Biochemist: The target is a bacterial acylphosphatase: MAVSPVPTLHFHVVGLVQGVWFRGWTRETARALGLVGWVRNMPDGSVAGQAQAPNDSEQGASEQGDTEQGRAALERFRQELQAGPPSARVDLVDAGYIDIPECFDGFTIRY

The starting design is an antibody Fv: VH: QVQLVQSGAEVKKPGASVKVSCKASGYTFTWLSMHWVRQAPGQGLEWMGYIDPANGYTKYNEKFRGKATMTSDTSASTAYMELSSLRSDDTAVYYCARESTRVDGFGYWGQGTTVTVSS VL: DIVMTQSPSTLSASVGDRVTITCKASQDISFDLAWYQQKPGKAPKLLISDASTLQSGVPSRFSGSGSGTEFTLTISSLQPDDFATYFCQQLYSRTLTFGQGTKLEIK

Modelled complex:
Amino acid sequence: MAVSPVPTLHFHVVGLVQGVWFRGWTRETARALGLVGWVRNMPDGSVAGQAQAPNDSEQGASEQGDTEQGRAALERFRQELQAGPPSARVDLVDAGYIDIPECFDGFTIRY
Amino acid sequence: QVQLVQSGAEVKKPGASVKVSCKASGYTFTWLSMHWVRQAPGQGLEWMGYIDPANGYTKYNEKFRGKATMTSDTSASTAYMELSSLRSDDTAVYYCARESTRVDGFGYWGQGTTVTVSS
Amino acid sequence: DIVMTQSPSTLSASVGDRVTITCKASQDISFDLAWYQQKPGKAPKLLISDASTLQSGVPSRFSGSGSGTEFTLTISSLQPDDFATYFCQQLYSRTLTFGQGTKLEIK
Repeated sequence: MAVSPVPTLHFHVVGLVQGVWFRGWTRETARALGLVGWVRNMPDGSVAGQAQAPNDSEQGASEQGDTEQGRAALERFRQELQAGPPSARVDLVDAGYIDIPECFDGFTIRY
Repeated sequence: QVQLVQSGAEVKKPGASVKVSCKASGYTFTWLSMHWVRQAPGQGLEWMGYIDPANGYTKYNEKFRGKATMTSDTSASTAYMELSSLRSDDTAVYYCARESTRVDGFGYWGQGTTVTVSS
Repeated sequence: DIVMTQSPSTLSASVGDRVTITCKASQDISFDLAWYQQKPGKAPKLLISDASTLQSGVPSRFSGSGSGTEFTLTISSLQPDDFATYFCQQLYSRTLTFGQGTKLEIK
């Protein structure tokens, strides 16, 4: 059965967000929420990335609750990005959902 | 299946340059940065820098600024590292390495390219 | 740059021994540390990410621990295939750095 692209939260965080362990904090926050994706420092001083909530749709395990739980996890993650780690100052979180053909298999820091 | 295949060994004289290639397959080349790591004979590993093939952005370890130039060719899924003004202490094995996606770290490595600089 | 210092530089041990290799960071790197194994003539192989997360296919006798500035790699019962050089790597800063390596030799 073909699987539709998983909704992907793409995010861009502006502020004092580099050199303050923002990427590490982001990775740990996403992993605690069961999310996969990546986070990266951008050359302009911002932090950007993508997050997905993996679905398990094997053998009748596909349920609306799994999708709803995944969306809730992504929205919680979006809310957490507003705060960041204690040393950061978050001025703006520009985030939205896109559909992409790729599924991530963990949450990592990219360079 | 991810593979990184590097160009063959090179023997050069001091003052020459060399360009090492790293052909990637098994993933979308522009999704992940390619790192370069040096290992002099009998020595440890030194991170040299990376290139982001999506946009050509590079970050160099300051030790190698001016010595190494990293480029890529997205149509060939190939990363390159050029070493200029070679000296005998540039003799080393040079590895390309790709970031992992499941966990952090370099999960995929080329086989290494030996560059020997001798007069 | 963050300096990663490994100890010991060389370790001699016998099959079946429990061995521990230490890596010390010059500043707090949280748990942003990886361990690699390298055999002569071969590329490094990633063993452990995030100080303690074992890579797929790595034997369970390998384990990692630590956070902040001090980290250890432990092999609980050394096997012949484990004689190699081991490197730690910090992934905390923009300039990535490796420890100088620990050569594990047969006694």

How does it sit?

Structural biologist: All structures and outcomes here are computed predictions, untested by experiment. Numbering is sequential along each chain, with H: for heavy, L: for light and no prefix for the target.

H:H35, H:Y50, H:E99 and L:L96 gather around the target's Y111. In CDR-H3, H:T101 hydrogen-bonds to D105 and H:D104 forms a salt bridge with R27. The light chain lies against W21 and offers acidic side chains to R27 and R31.

Biochemist: The first candidate swaps S to Y at position L:30 and F to T at L:31. Would you keep it or drop it?

Structural biologist: Keep it; predicted binding improves, making it the current lead. In CDR-L1, tyrosine rests against W21 as serine does, while threonine gives up phenylalanine's packing on E28 and only grazes R27. L:D50 also ends up near the like-charged E28. A broader aromatic surface against W21 may outweigh those costs, but the swaps aren't separated.

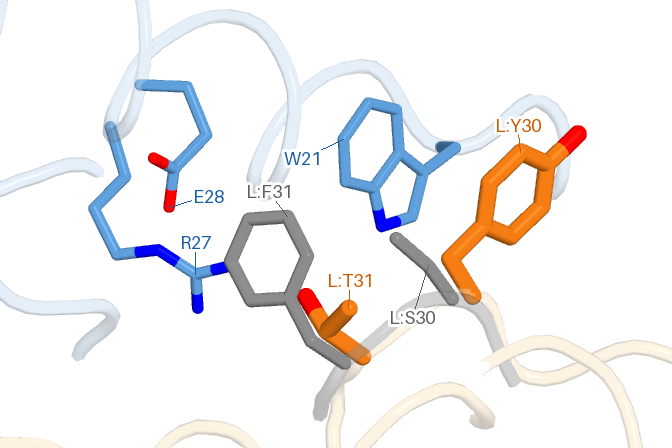
S to Y at L:30 and F to T at L:31 near W21, R27 and E28, with old side chains gray, new ones orange and target residues blue. In every panel, a dashed line is a polar contact in that particular model; the text goes by what most predictions agree on, which may be fewer bonds.

Biochemist: Take E to D at position H:99, T to D at H:101 and R to D at H:102. Is that a stronger binder than the current lead?

Structural biologist: No, it's predicted to be far weaker, and it docks differently. H:99 leaves R110 and Y111 for R27 and R31, close to the acidic E28. H:101 loses its hydrogen bond to D105, and H:102 moves over to W21, R23 and G24. Extra acids may be unwelcome beside D105, though no single swap can be blamed.

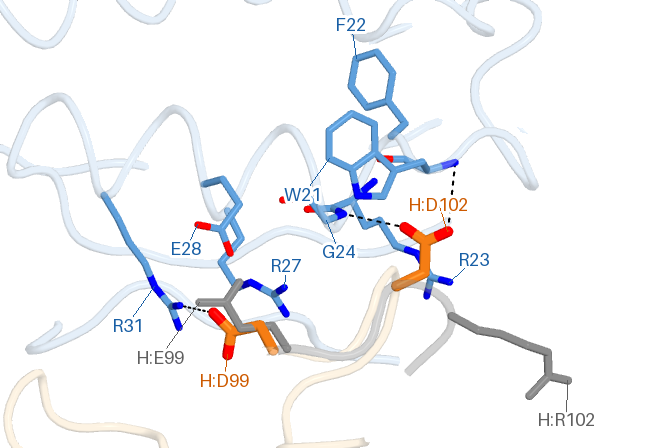
E to D at H:99 and R to D at H:102 near W21, R23, R27 and R31, with the old binder laid onto the new pose.

Biochemist: Is D to H at position H:104 an upgrade or a downgrade?

Structural biologist: A large predicted downgrade. Aspartate pairs with R27, sits against T108 and hydrogen-bonds to the I109 backbone. With histidine, the antibody can't be placed reliably. I infer that a compact negative group suits this spot better than a mostly neutral ring.

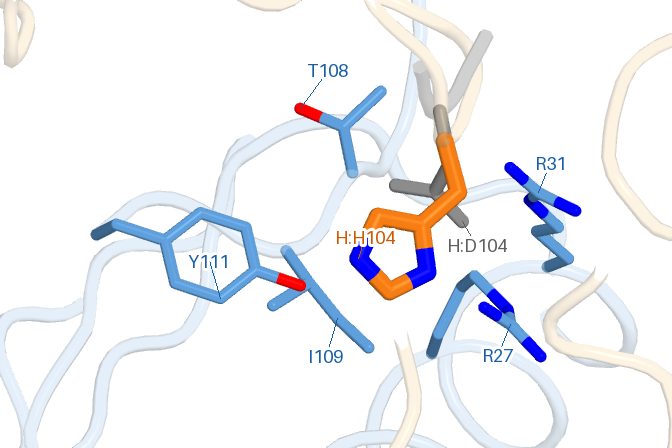
D to H at H:104, laid onto the earlier pose near R27, T108 and I109.

Biochemist: In the model, do T to E at position H:101 and Y to N at L:30 tighten or loosen the complex?

Structural biologist: They loosen the modelled complex greatly, leaving no dependable pose. The threonine bonded to D105 becomes an acid that could repel it, and the ring against W21 becomes a small amide. Either could be responsible.

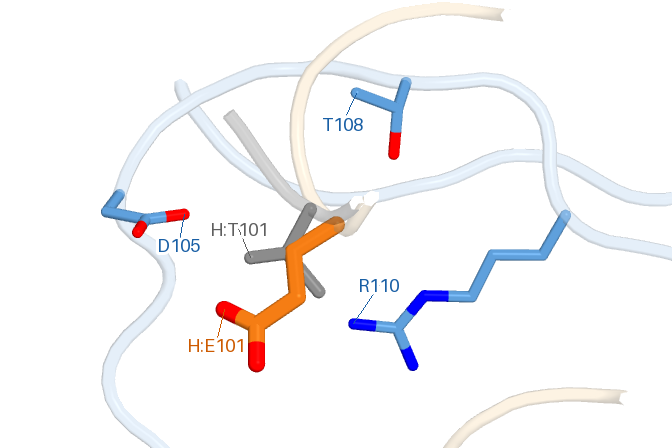
T to E at H:101, laid onto the earlier pose near D105, T108 and R110.

Biochemist: Would you keep W to H at position H:31, L to Y at H:32 and T to S at H:101?

Structural biologist: Drop them; predicted binding suffers. In CDR-H1, histidine still lies against E102 and tyrosine against R110, each adding hydrogen bonding, while serine preserves the bond to D105. Those contacts don't explain the decline.

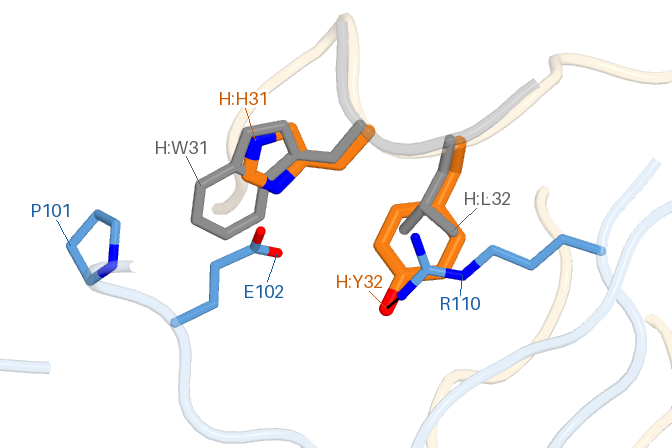
W to H at H:31 and L to Y at H:32 beside P101, E102 and R110.

Biochemist: Does T to V at position H:101 alone make a stronger binder?

Structural biologist: No, a much weaker one in the prediction, with no trustworthy placement. Valine is nearly threonine's shape but lacks the hydroxyl, which suggests that the hydrogen bond to D105 matters a great deal.

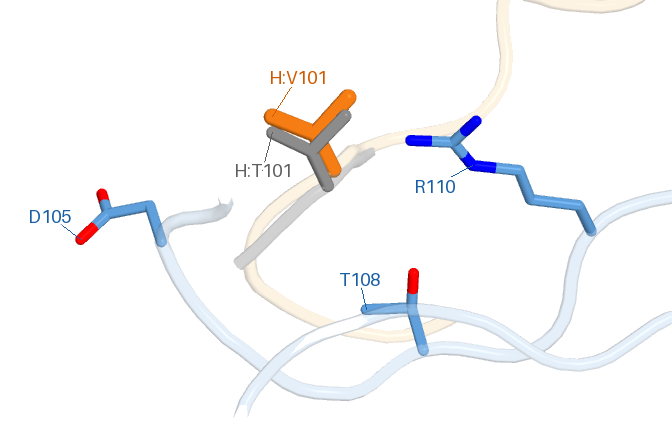
T to V at H:101 with D105, T108 and R110.

Biochemist: Upgrade or downgrade for R to Q at position L:94?

Structural biologist: A predicted upgrade, and it becomes the current lead. This CDR-L3 residue trades a hydrogen bond to Q18 for one to R23. Neutral glutamine can probably approach that target arginine more comfortably than another positive side chain can.

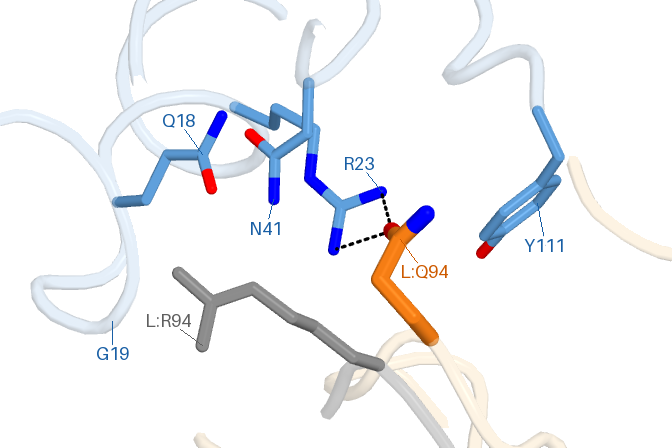
R to Q at L:94 near Q18, R23 and N41.

Biochemist: Do D to P at position L:32 and S to G at L:93 tighten or loosen things?

Structural biologist: They loosen the computed complex sharply, and its arrangement becomes uncertain. L:D32 hydrogen-bonds to W21 and pairs with R27, whereas L:S93 only brushes R23 and Y111. Proline can't replace those polar bonds and restricts the backbone, so it's my suspect, though glycine could also unsettle its loop.

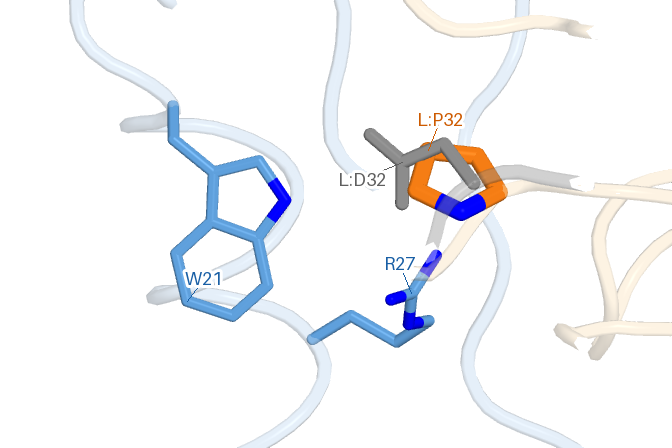
D to P at L:32, laid onto the earlier pose beside W21 and R27.

Biochemist: Keep or drop D to E at position H:104 with T to R at L:31?

Structural biologist: Drop it; binding is expected to suffer. Glutamate retains aspartate's contacts and adds a salt bridge to R31. Arginine finds no lasting partner where threonine skims W21 and R27. Elsewhere, L:D50 loses its bridge to R27 and L:Y92 its bond to the G19 backbone. Either longer side chain may disturb its neighbours.

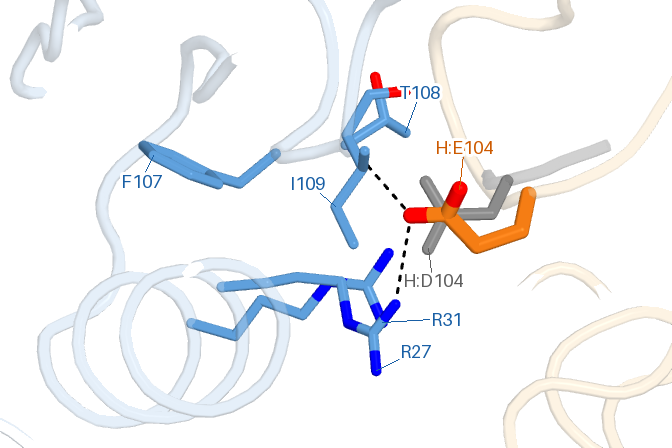
D to E at H:104 near R27, R31, T108 and I109.

Biochemist: Is a candidate with T to F at position L:31, S to D at L:93 and Q to D at L:94 stronger than the current lead?

Structural biologist: Yes, it's predicted to be stronger, and all three swaps carry forward. The restored phenylalanine packs against W21 and E28, replacing threonine's faint touch. L:93 remains marginal, while L:D94 turns the hydrogen bond with R23 into a salt bridge and also bonds to N41. Both packing and charge pairing plausibly contribute.

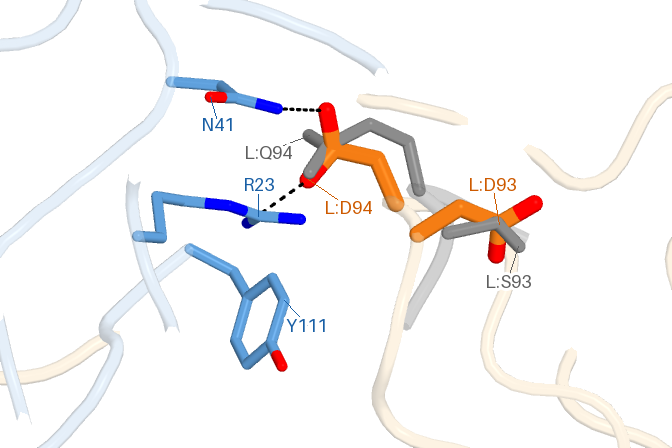
S to D at L:93 and Q to D at L:94 near R23, N41 and Y111.

Biochemist: Is R to W at position H:102 an upgrade or a downgrade?

Structural biologist: A steep downgrade in predicted binding. Tryptophan keeps arginine's packing on D105 and reaches G106, but H:W31 loses contact with P101, and H:D104 with T108. The rigid, bulky ring may push nearby parts of the interface out of place.

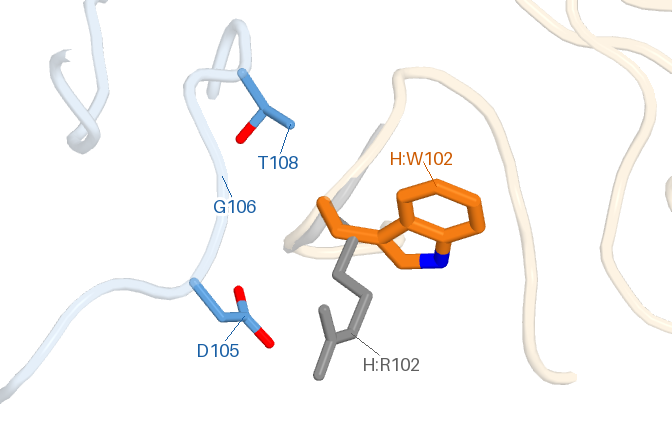
R to W at H:102 beside D105, G106 and T108.

Biochemist: Does S to G at position H:100 tighten or loosen the complex?

Structural biologist: Neither; modelled binding is about unchanged, so serine stays. It hardly reaches T108, while glycine makes a backbone hydrogen bond there. Added flexibility might offset that gain.

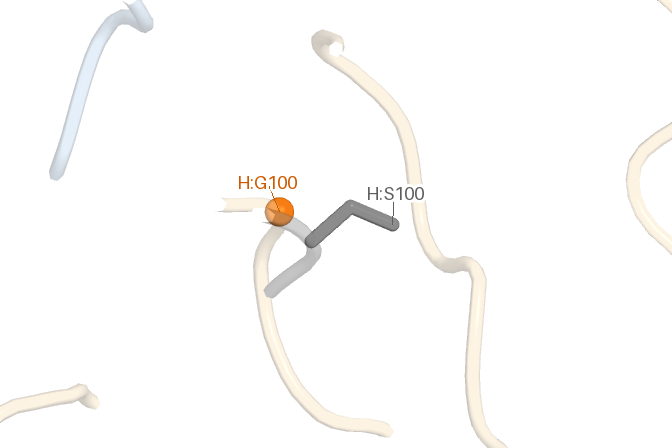
S to G at H:100, with no target residue close enough to draw.

Biochemist: Would you keep D to H at position H:104 together with F to K at L:31?

Structural biologist: Drop it; computed binding suffers. Histidine does find a pose here, hydrogen-bonding to R27 and Y111, but aspartate's salt bridge is gone. Lysine pairs with E28 at the cost of packing on W21. H:E99 also stops packing against Y111, and H:W31 against P101. The new polar contacts apparently don't cover the losses.

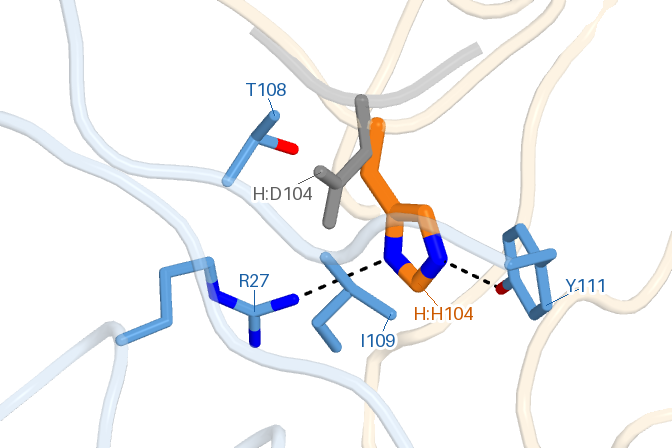
D to H at H:104 among R27, T108, I109 and Y111.

Biochemist: Do W to S at position H:31 and R to K at H:102 give a stronger binder?

Structural biologist: No, it's predicted to be about equivalent, so the current lead stands. Serine loses the packing on P101 and E102 but keeps the backbone bond to R110, and lysine lies against D105 as arginine does. The ring at H:31 seems dispensable, at least in this pairing.

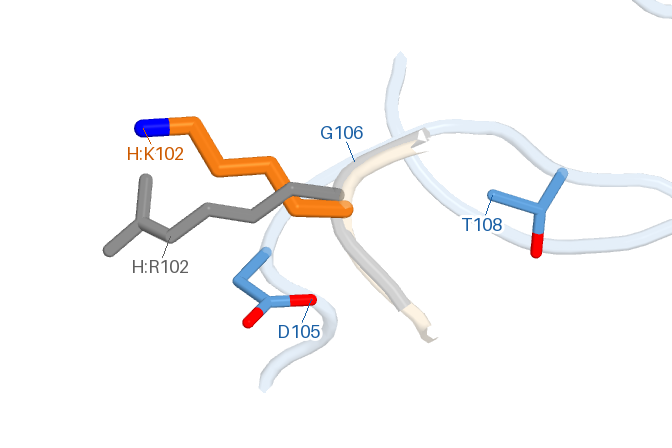
R to K at H:102 near D105, G106 and T108.

Biochemist: And Y to L at position L:30, upgrade or downgrade?

Structural biologist: A downgrade, by the prediction. Leucine still meets W21, but the backbone hydrogen bonds from L:L91 to Y111 and from L:Y92 to R23 disappear. A flat aromatic ring against W21 may help seat the neighbouring CDR-L3.

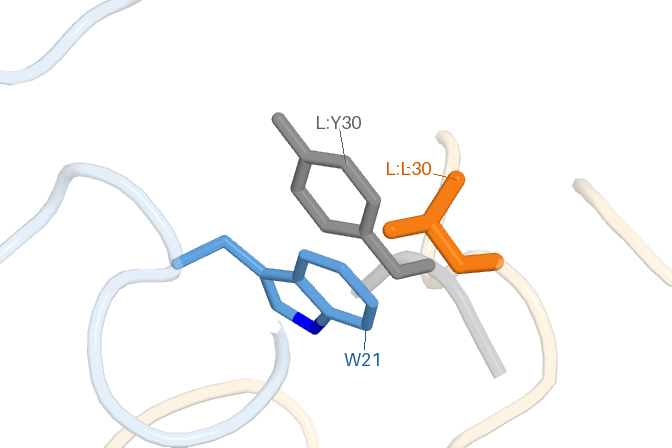
Y to L at L:30 beside W21.

Biochemist: Take W to S at position H:31, L to R at H:32 and D to H at H:104. Tighter or looser?

Structural biologist: Looser in the model. Serine gives up P101 and E102 and scarcely meets R110, while arginine replaces leucine's packing on R110 with a like charge. Histidine contacts I109 and Y111 without pairing with R27. H:T101 loses its bond to D105, and the salt bridges from L:D32 to R27 and L:D50 to R31 go too. Poorer charge matching is a plausible cause, though the swaps are entangled.

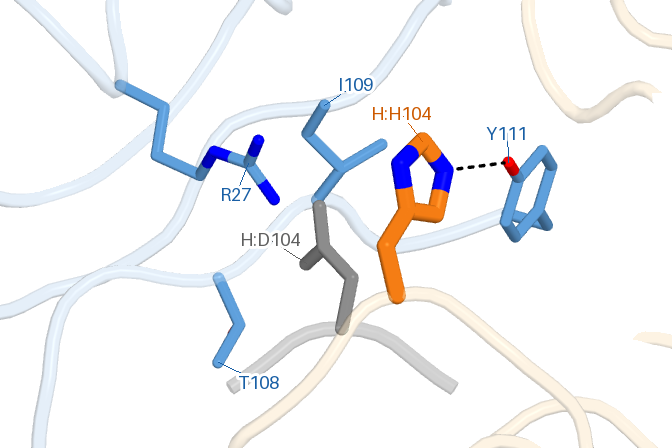
D to H at H:104 with R27, T108, I109 and Y111.

Biochemist: Which candidate is best overall?

Structural biologist: The one that differs from the start by S to Y at L:30, S to D at L:93 and R to D at L:94. It is predicted to bind far better than the starting design, with a confidently modelled interface: VH: QVQLVQSGAEVKKPGASVKVSCKASGYTFTWLSMHWVRQAPGQGLEWMGYIDPANGYTKYNEKFRGKATMTSDTSASTAYMELSSLRSDDTAVYYCARESTRVDGFGYWGQGTTVTVSS VL: DIVMTQSPSTLSASVGDRVTITCKASQDIYFDLAWYQQKPGKAPKLLISDASTLQSGVPSRFSGSGSGTEFTLTISSLQPDDFATYFCQQLYDDTLTFGQGTKLEIK

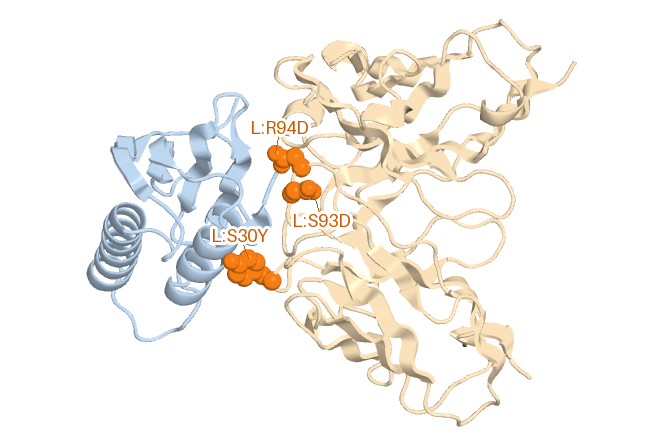
The whole final complex, with the target pale blue, the binder pale orange and side chains that differ from the start as orange spheres.

Biochemist: So what does this target want from a binder?

Structural biologist: The predictions favor acids facing its arginines: H:D104 and L:D32 at R27, L:D50 at R31, H:D52 at R40 and L:D94 at R23. They favor aromatic rings around W21, most clearly tyrosine at L:30, alongside L:F31 and L:Y92. At H:101 they favor a small hydroxyl-bearing side chain for D105, with threonine faring best. H:H35, H:Y50, H:E99 and L:L96 enclose Y111, though no swap isolates their contributions.

There seems to be room for serine at H:31, glycine at H:100 and lysine at H:102. The predictions argue against histidine at H:104, valine at H:101, tryptophan at H:102 and leucine at L:30. Less certainly, since those swaps come in groups, they disfavor acids beside D105, a positive charge beside R110, a longer acid at H:104 and proline at L:32. A new contact is best judged together with whatever the rest of the interface gives up.